# Editing a nanobody against DNA primase

The surface of DNA primase covered by this nanobody was mostly helical, with exposed hydrophobic side chains lying among polar and charged ones. All the structures and outcomes described here were predicted by computer, and none was measured.

Target sequence: MQEVSPQILADEQPQMIEVTLSEFDELVLDKKALDRLIENPDFNRIIIGKYFALESDRLVGLIKSTNTAAIRDRATIVEKLAGIGYMEAFLRQLGTSLTGIDNPEQRLELLRQIDEFNKQEIETVEGV

Starting nanobody: EVQLVESGGGLVQAGGSLRLSCVASGIRVRDHNLAWYRQPPGNERDWVATIVLGKPSYADSVKGRFTVSRDNAKNTLYLQMNSLEPEDTATYYCWDQQTKIWGQGTLVTVSS

Predicted starting complex, target first:
């Protein structure tokens, strides 16, 4: 989430800088929560193990089946597979977007960029 | 084609150590969430250890004895198994979350 930018706050006073820093700090909390979740043995056993891995295998097996009930229910089976895929994609996209957010250098760089942006915005407004 | 090939299984006495390897092709292990599972004789496949977003996690039954790691240069996932017990006897499988591909498995037998 290095895309959190002082430019979001370009049209506002110093209060918007504090809102941006608050939003950044919320993303850091999200990163820490995600790390705890993916390290959690129950999450790994139940969600990753039983749902992402084994249930996916079972549903694929049903797609391959010539059983009349499985053929009749094929659209529902595909929806269930897609549901697993969407949840996996959400977790990966979240992990990607939060990569490095809790690096102390990232916060220091954000603060430096906000300071530079605020100097430019104040100069632009005052020069009009 | 994505393939995962396990090796390093065998017969070992209780208290011993073994290192399993899972060599990947068609994917880069650095970019994928990977896991080890095991299937004891006559039982269902069960989760052992995972690396998700570079973070390892372990089932309670192996925590402190097993270590999952990867070597990105060799494109290989490892499972270091120490202090082995007869209950660890199983076929061990490597799994890639993104592609849903399983390896063929490698048998570990721990004798008392």
């Amino acid at each position: 989430m290095q895309e959190v930018s002082p430019q979001i706050l370009a049209d506002e006073q110093p209060q918007m800088i504090e809102v941006t820093l608050s939003e950044f700090d919320e993303l850091v909390l999200d990163k820490k929560a995600l790390d705890r979740l993916i390290e959690n043995p129950d999450f790994n056993r139940i969600i990753i193990g039983k749902y992402f891995a084994l249930e996916s295998d079972r549903l694929v097996g049903l797609i391959k089946s010539t059983n009349t009930a499985a053929i009749r229910d094929r659209a529902t089976i595909v929806e269930k597979l897609a549901g697993i895929g969407y949840m996996e994609a959400f977790l990966r996209q979240l992990g990607t977007s939060l990569t490095g957010i809790d690096n102390p250098e990232q916060r220091l760089e954000l603060l430096r960029q906000i300071d530079e942006f605020n100097k430019q915005e104040i100069e632009t407004v005052e020069g009009v | 084609e994505v393939q995962l090939v396990e090796s390093g299984g065998g017969l070992v006495q209780a208290g011993g150590s073994l290192r399993l390897s899972c060599v990947a092709s068609g994917i880069r292990v650095r970019d994928h969430n990977l896991a080890w599972y095991r299937q004891p004789p006559g039982n269902e496949r069960d989760w052992v250890a995972t690396i998700v977003l570079g973070k390892p996690s372990y089932a309670d039954s192996v925590k402190g004895r097993f270590t999952v790691s990867r070597d990105n240069a060799k494109n290989t996932l490892y499972l270091q198994m120490n202090s082995l017990e007869p209950e660890d006897t199983a076929t061990y499988y490597c799994w890639d979350q993104q592609t849903k591909i399983w390896g063929q498995g490698t048998l570990v037998t721990v004798s008392s």

Residues are numbered sequentially along each chain, not by an antibody scheme. At the start, the binder's CDR2 loop lay against target Asp35, Ile38, Glu39 and Asn44, while CDR3 met Ile48, Phe52, Ala53 and Glu88. Each mutant was made from the running best, initially the starting nanobody, and compared with it.

## Leu53Asn/Trp95Met

The first mutant changed CDR2's Leu53, which rested on target Ile38, and CDR3's Trp95, which covered target Ile48, Phe52 and Ala53. In the presence of both edits, predicted binding was greatly diminished, and they were dropped. No reliable binding position emerged. Lost hydrophobic surface was a plausible cause, though either edit could have been responsible.

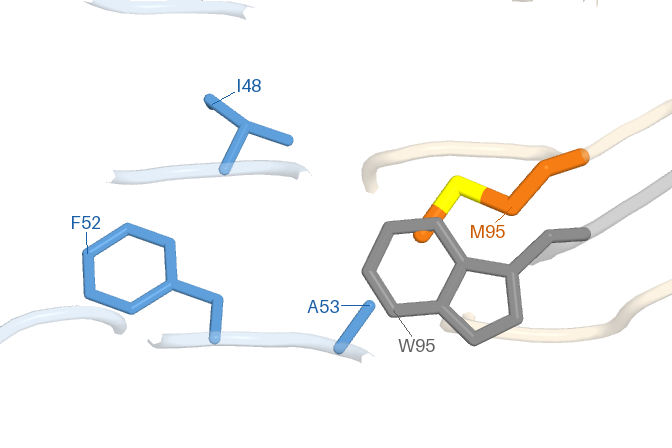
Trp95Met beside target Ile48, Phe52 and Ala53, with the old side chain gray, the new one orange and target residues blue. Each close-up shows one of several predicted models, with close polar atoms joined by dashes; the text counts only contacts that most of the models share.

## Ser57Leu

Ser57 in CDR2 sat against target Glu39 and hydrogen-bonded to its backbone and to Asn44. With leucine swapped in, the nanobody ended up a far weaker predicted binder, so serine stayed. The mutant could not be placed with confidence. Leucine is larger and has no hydroxyl, which probably made it a poor fit for this polar spot.

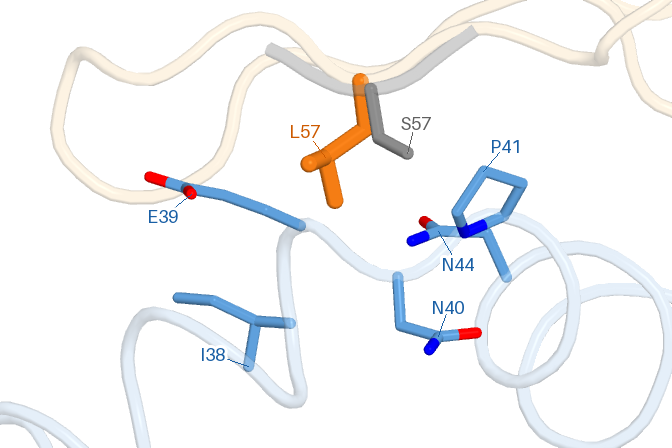
Ser57Leu laid onto the earlier design's pose, near target Glu39, Pro41 and Asn44.

## Leu53Phe

This edit put an aromatic ring in place of binder Leu53, which touched target Ile38. In silico, the mutant's affinity was about on par with the running best, which was retained. Phenylalanine kept the Ile38 contact and also reached target Gly95, but the extra hydrophobic bulk seemed to add little.

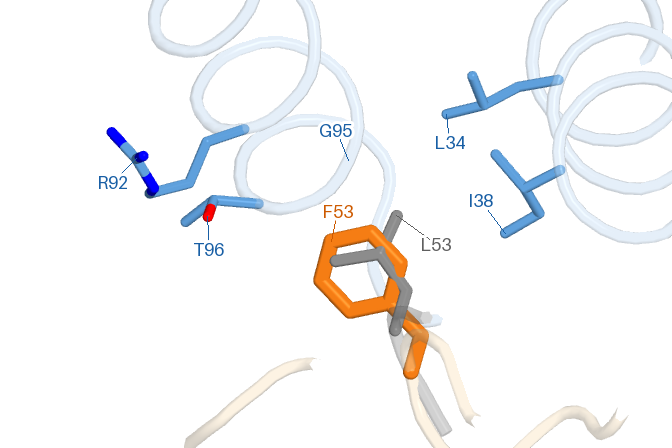
Leu53Phe among target Leu34, Ile38, Arg92 and Gly95.

## Ser57Tyr/Tyr58Phe

Two CDR2 neighbours changed together: Ser57, hydrogen-bonded to target Glu39 and Asn44, and Tyr58, which only grazed target Pro41. Carrying this pair, the binder was predicted to attach much less firmly, and neither edit was kept. There was no dependable complex to inspect. Tyrosine has a hydroxyl, but perhaps held it too far out to stand in for serine's.

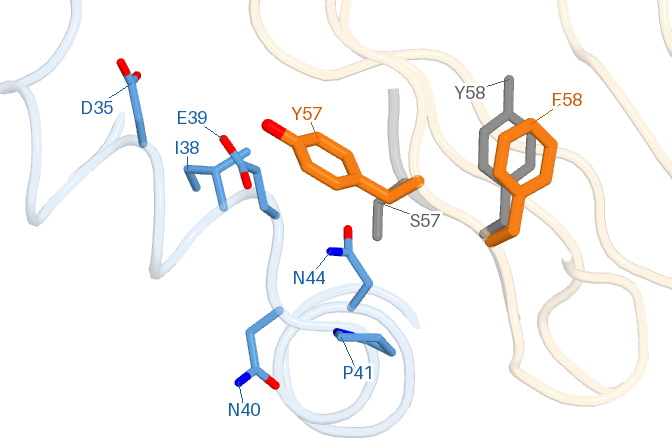
Ser57Tyr/Tyr58Phe near target Glu39, Pro41 and Asn44.

## Arg30Ala/Gln97Met

Arg30 in CDR1 had no consistent contact with the target, while Gln97 in CDR3 hydrogen-bonded to target Glu88. With these edits present, modelled binding appeared enhanced, and the mutant became the running best.

Met97 nestled against target Ile48, Phe52 and Glu88, and Ala30 found no steady partner. Elsewhere, binder Leu53 gained contact with target Gly95, and binder Lys100 lost its salt bridge to Glu88. Covering hydrophobic surface with flexible methionine may have outweighed the lost polar bonds, although Arg30Ala could also have contributed.

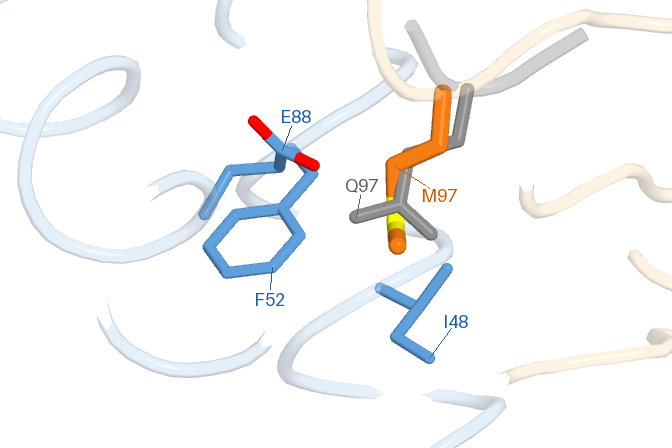
Gln97Met with target Ile48, Phe52 and Glu88.

## Leu53Gln

Binder Leu53 now lay against target Ile38 and Gly95. Swapping in glutamine produced a stronger predicted binder, and the edit was carried forward. Gln53 preserved those contacts and added a hydrogen bond to the backbone of target Leu91. Its methylene groups probably did leucine's packing job while its amide tip reached a polar partner.

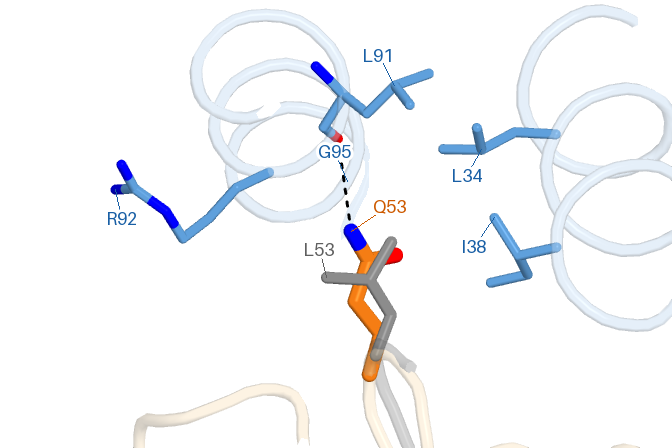
Leu53Gln beside target Ile38, Leu91 and Gly95.

## Trp95Phe

Here phenylalanine replaced binder Trp95, which spanned target Ile48, Phe52 and Ala53. Computed affinity declined steeply relative to the running best, so tryptophan remained. No convincing bound arrangement was found. Because this edit stood alone, it suggested that being aromatic was not enough and that the patch needed tryptophan's broad double ring.

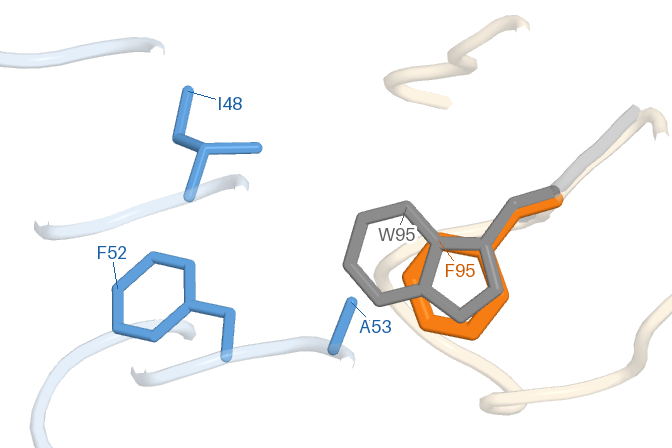
Trp95Phe with target Ile48, Phe52 and Ala53.

## Val52Thr/Ser57His

In CDR2, Val52 leaned on target Ile38, and Ser57 bonded to target Asn44 and the Glu39 backbone. Carrying threonine and histidine at these positions, the binder was expected to hold on far less firmly, and the pair was discarded. Its placement was uncertain. Threonine brought a hydroxyl to a hydrophobic contact and histidine brought a ring to serine's spot, and either could have hurt.

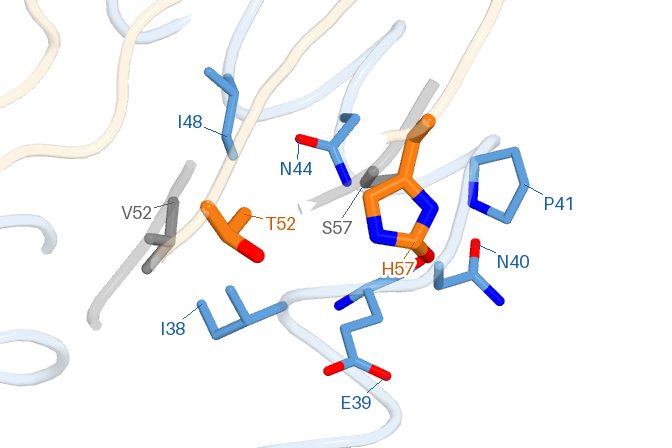
Val52Thr/Ser57His near target Ile38, Glu39, Asn44 and Ile48.

## Val52Glu/Tyr58Glu

Glutamate replaced both binder Val52, on target Ile38, and binder Tyr58, at the fringe of target Pro41. In the presence of these edits, predicted binding was sharply reduced, and the running best stood. The mutant had no trustworthy docked position. Negative charge probably suited neither hydrophobic Ile38 nor the nearby target acids Asp35 and Glu39.

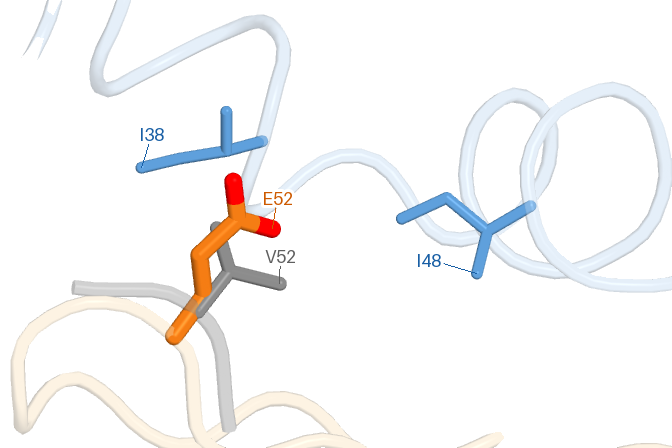
Val52Glu laid onto the earlier design's pose, with target Ile38 and Ile48.

## Lys55Arg/Trp95Ile

CDR2's Lys55 lay along target Asp35, Ile38 and Glu39, forming salt bridges with the acids while close to the target's positive Lys31. Binder Trp95 covered target Ile48, Phe52 and Ala53. With arginine and isoleucine swapped in, the nanobody came out a much weaker binder in the prediction, and both were dropped.

No clear binding mode emerged. Arginine preserved the charge, so the loss of tryptophan was the likelier cause, particularly given Trp95Phe.

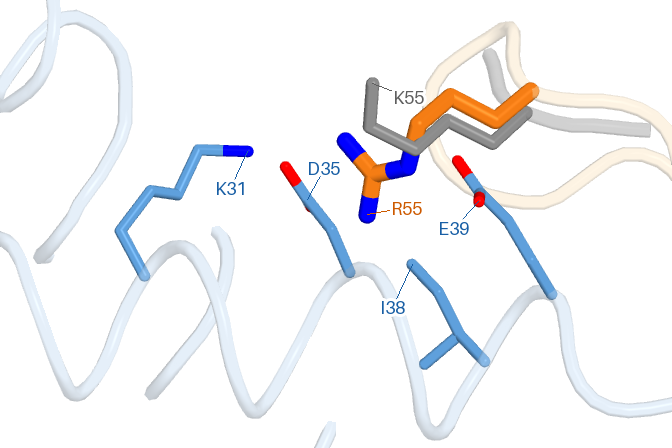
Lys55Arg laid onto the earlier design's pose, with target Lys31, Asp35, Ile38 and Glu39.

## Gln53Asp

Binder Gln53 touched target Ile38 and Gly95 and bonded to the Leu91 backbone. In silico, the aspartate mutant's affinity fell below that of the running best, so glutamine stayed. Asp53 only brushed target Leu34, Ile38 and Gly95, and the hydrogen bond was gone. Aspartate is shorter and lacks glutamine's donor group, which likely explained the loss.

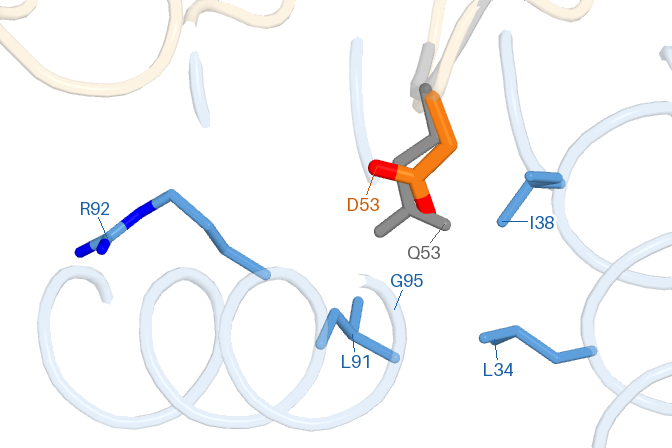
Gln53Asp among target Leu34, Ile38, Leu91 and Gly95.

## Val29Ile/Thr50Ser

Val29 in CDR1 made no lasting target contact, and Thr50 in CDR2 hydrogen-bonded to target Asn44. Carrying both edits, the binder was predicted to attach more firmly and became the running best.

Ser50 kept the Asn44 bond, Ile29 still had no regular partner, and binder Lys55 no longer sat close to target Lys31. A subtle adjustment of the loops was possible, but the contacts did not clearly explain the gain.

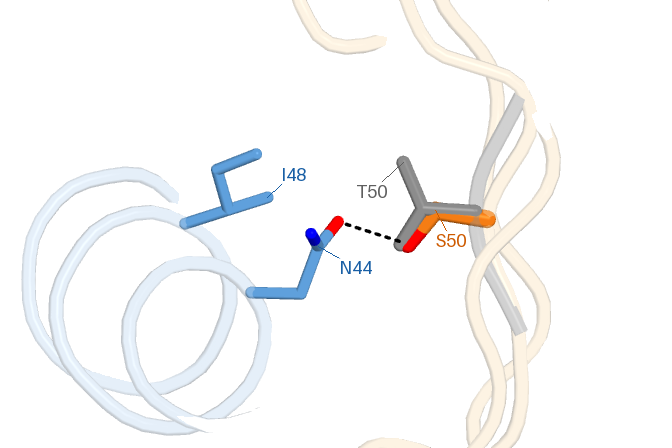
Thr50Ser beside target Asn44 and Ile48.

## Val52Leu/Tyr58Asn

This mutant enlarged binder Val52, which met target Ile38, and shrank Tyr58, which skimmed target Pro41. With the pair present, computed binding appeared essentially unaffected, and it was not adopted.

Leu52 reached target Ile48 as well as Ile38. However, binder Ser57 lost some packing against target Asn44, and binder Lys55 was again near Lys31. The gains and losses may have cancelled. Asn58 remained marginal at Pro41.

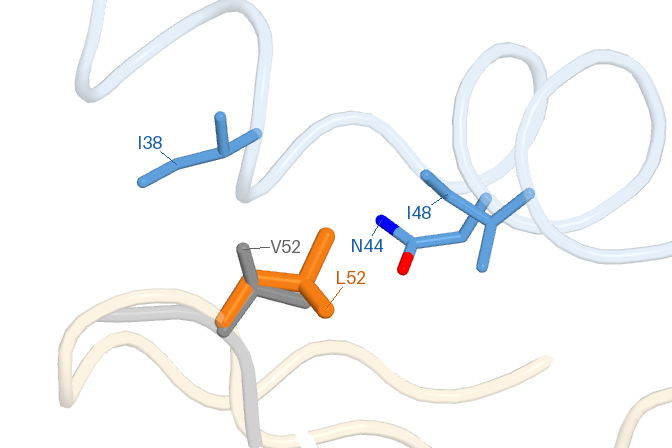
Val52Leu with target Ile38, Asn44 and Ile48.

## Lys55Tyr/Trp95Leu

Binder Lys55 touched target Ile38 and paired with Asp35 and Glu39, while Trp95 now rested on target Phe52 and Ala53. Swapping in tyrosine and leucine left a far weaker predicted binder, which was set aside. It could not be positioned reliably. Removing the positive charge, the large ring or both could have accounted for this.

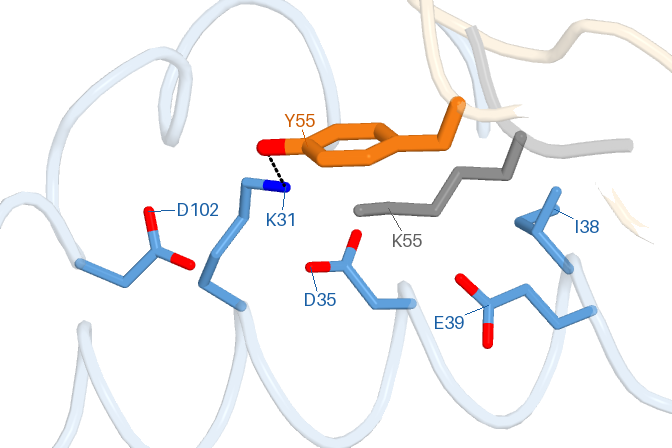
Lys55Tyr near target Lys31, Asp35, Ile38 and Glu39.

## Asn33Asp/Val52Ile

Asn33 in CDR1 had no stable target contact, and binder Val52 sat on target Ile38. This mutant's computed affinity improved over the running best, and both edits were kept.

Ile52 bridged target Ile38 and Ile48, while Asp33 lay near the like-charged target Glu88. Binder Tyr37 and Ser57 lost packing against target Ala53 and Asn44, respectively. The wider hydrophobic contact was a tempting explanation, but leucine had reached Ile48 too without a net gain. Isoleucine's shape or the different partner edits may have made the difference.

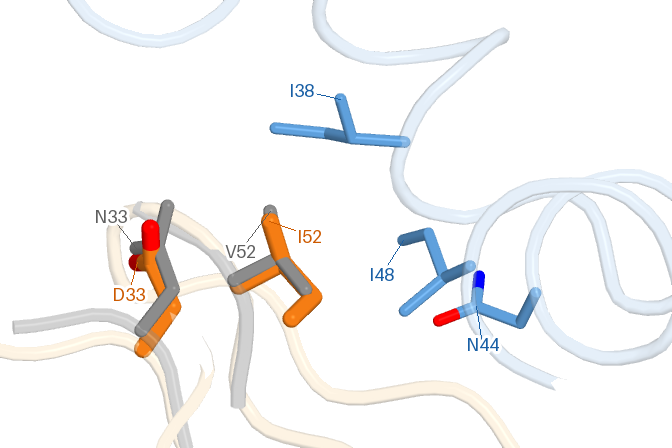
Asn33Asp/Val52Ile with target Ile38, Asn44 and Ile48.

## Ser57Leu/Met97Phe

Binder Ser57 still bonded to target Glu39 and Asn44, and Met97 lay against target Ile48, Phe52 and Glu88. Carrying leucine and phenylalanine there, the binder was predicted to attach far less firmly, and the edits were rejected.

The nanobody adopted a different pose, with Leu57 on target Ala53 and Phe97 on target Pro41, Asn44 and Arg45. Losing serine's hydrogen bonds may have undermined the original orientation, though Met97Phe could have shared the blame.

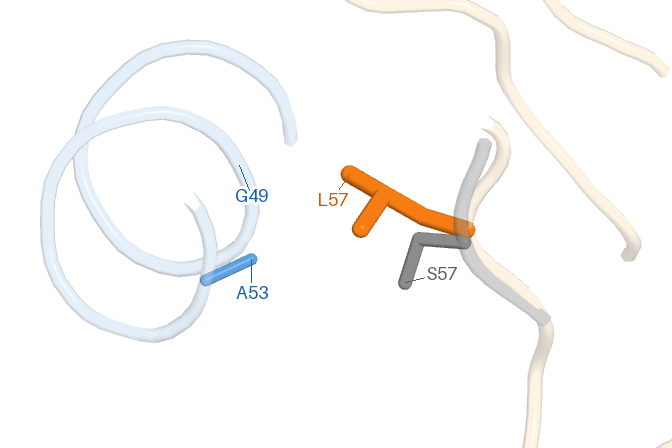
Ser57Leu near target Gly49 and Ala53, with the old binder laid onto the new pose.

## The final design

The best design overall carried Val29Ile/Arg30Ala/Asn33Asp/Thr50Ser/Val52Ile/Leu53Gln/Gln97Met. Its predicted binding was far better than the starting nanobody's, although confidence in the modelled interface was only moderate.

Final sequence: EVQLVESGGGLVQAGGSLRLSCVASGIRIADHDLAWYRQPPGNERDWVASIIQGKPSYADSVKGRFTVSRDNAKNTLYLQMNSLEPEDTATYYCWDMQTKIWGQGTLVTVSS

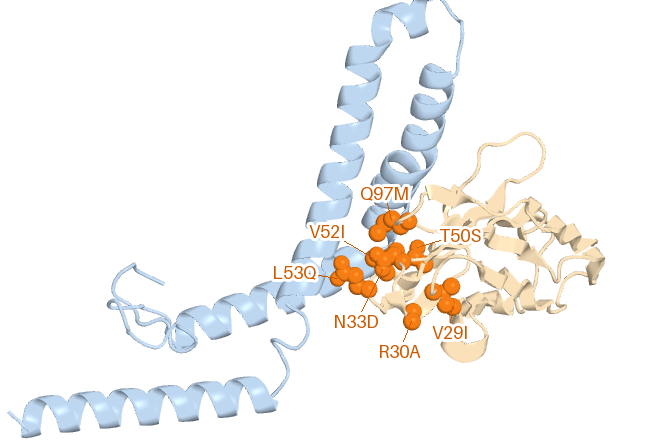
The final complex, with the target pale blue, the binder pale orange and side chains that differ from the start as orange spheres.

## What this target wants from a binder

The predictions favored keeping binder Trp95, a broad ring over target Ile48, Phe52 and Ala53, and binder Ser57, a small hydrogen-bonding partner for target Asn44 and the Glu39 backbone. Every mutant that changed either fared far worse, including a single edit at each position.

Around these anchors, they favored hydrophobic side chains at binder positions 52 and 97, with isoleucine on target Ile38 and Ile48 and methionine on Ile48 and Phe52. A small hydroxyl side chain at position 50 served target Asn44. Each of these arrived with a second edit, so its own share remained uncertain. The clearest individual gain was glutamine at position 53, which both packed and bonded to the backbone of target Leu91.

Binder Lys55 kept a salt bridge to target Asp35, but was only ever changed alongside Trp95. Framework contacts went untested, including binder Asp46 with target Arg45, Trp47 with target Pro41, Asn44 and Arg45, and Trp102 with target Asp57.

The predictions argued against a smaller residue at binder position 95, a bulkier one at 57 and a short acid at 53. More tentatively, since the evidence came from paired edits, they also disfavored polar or charged side chains at position 52.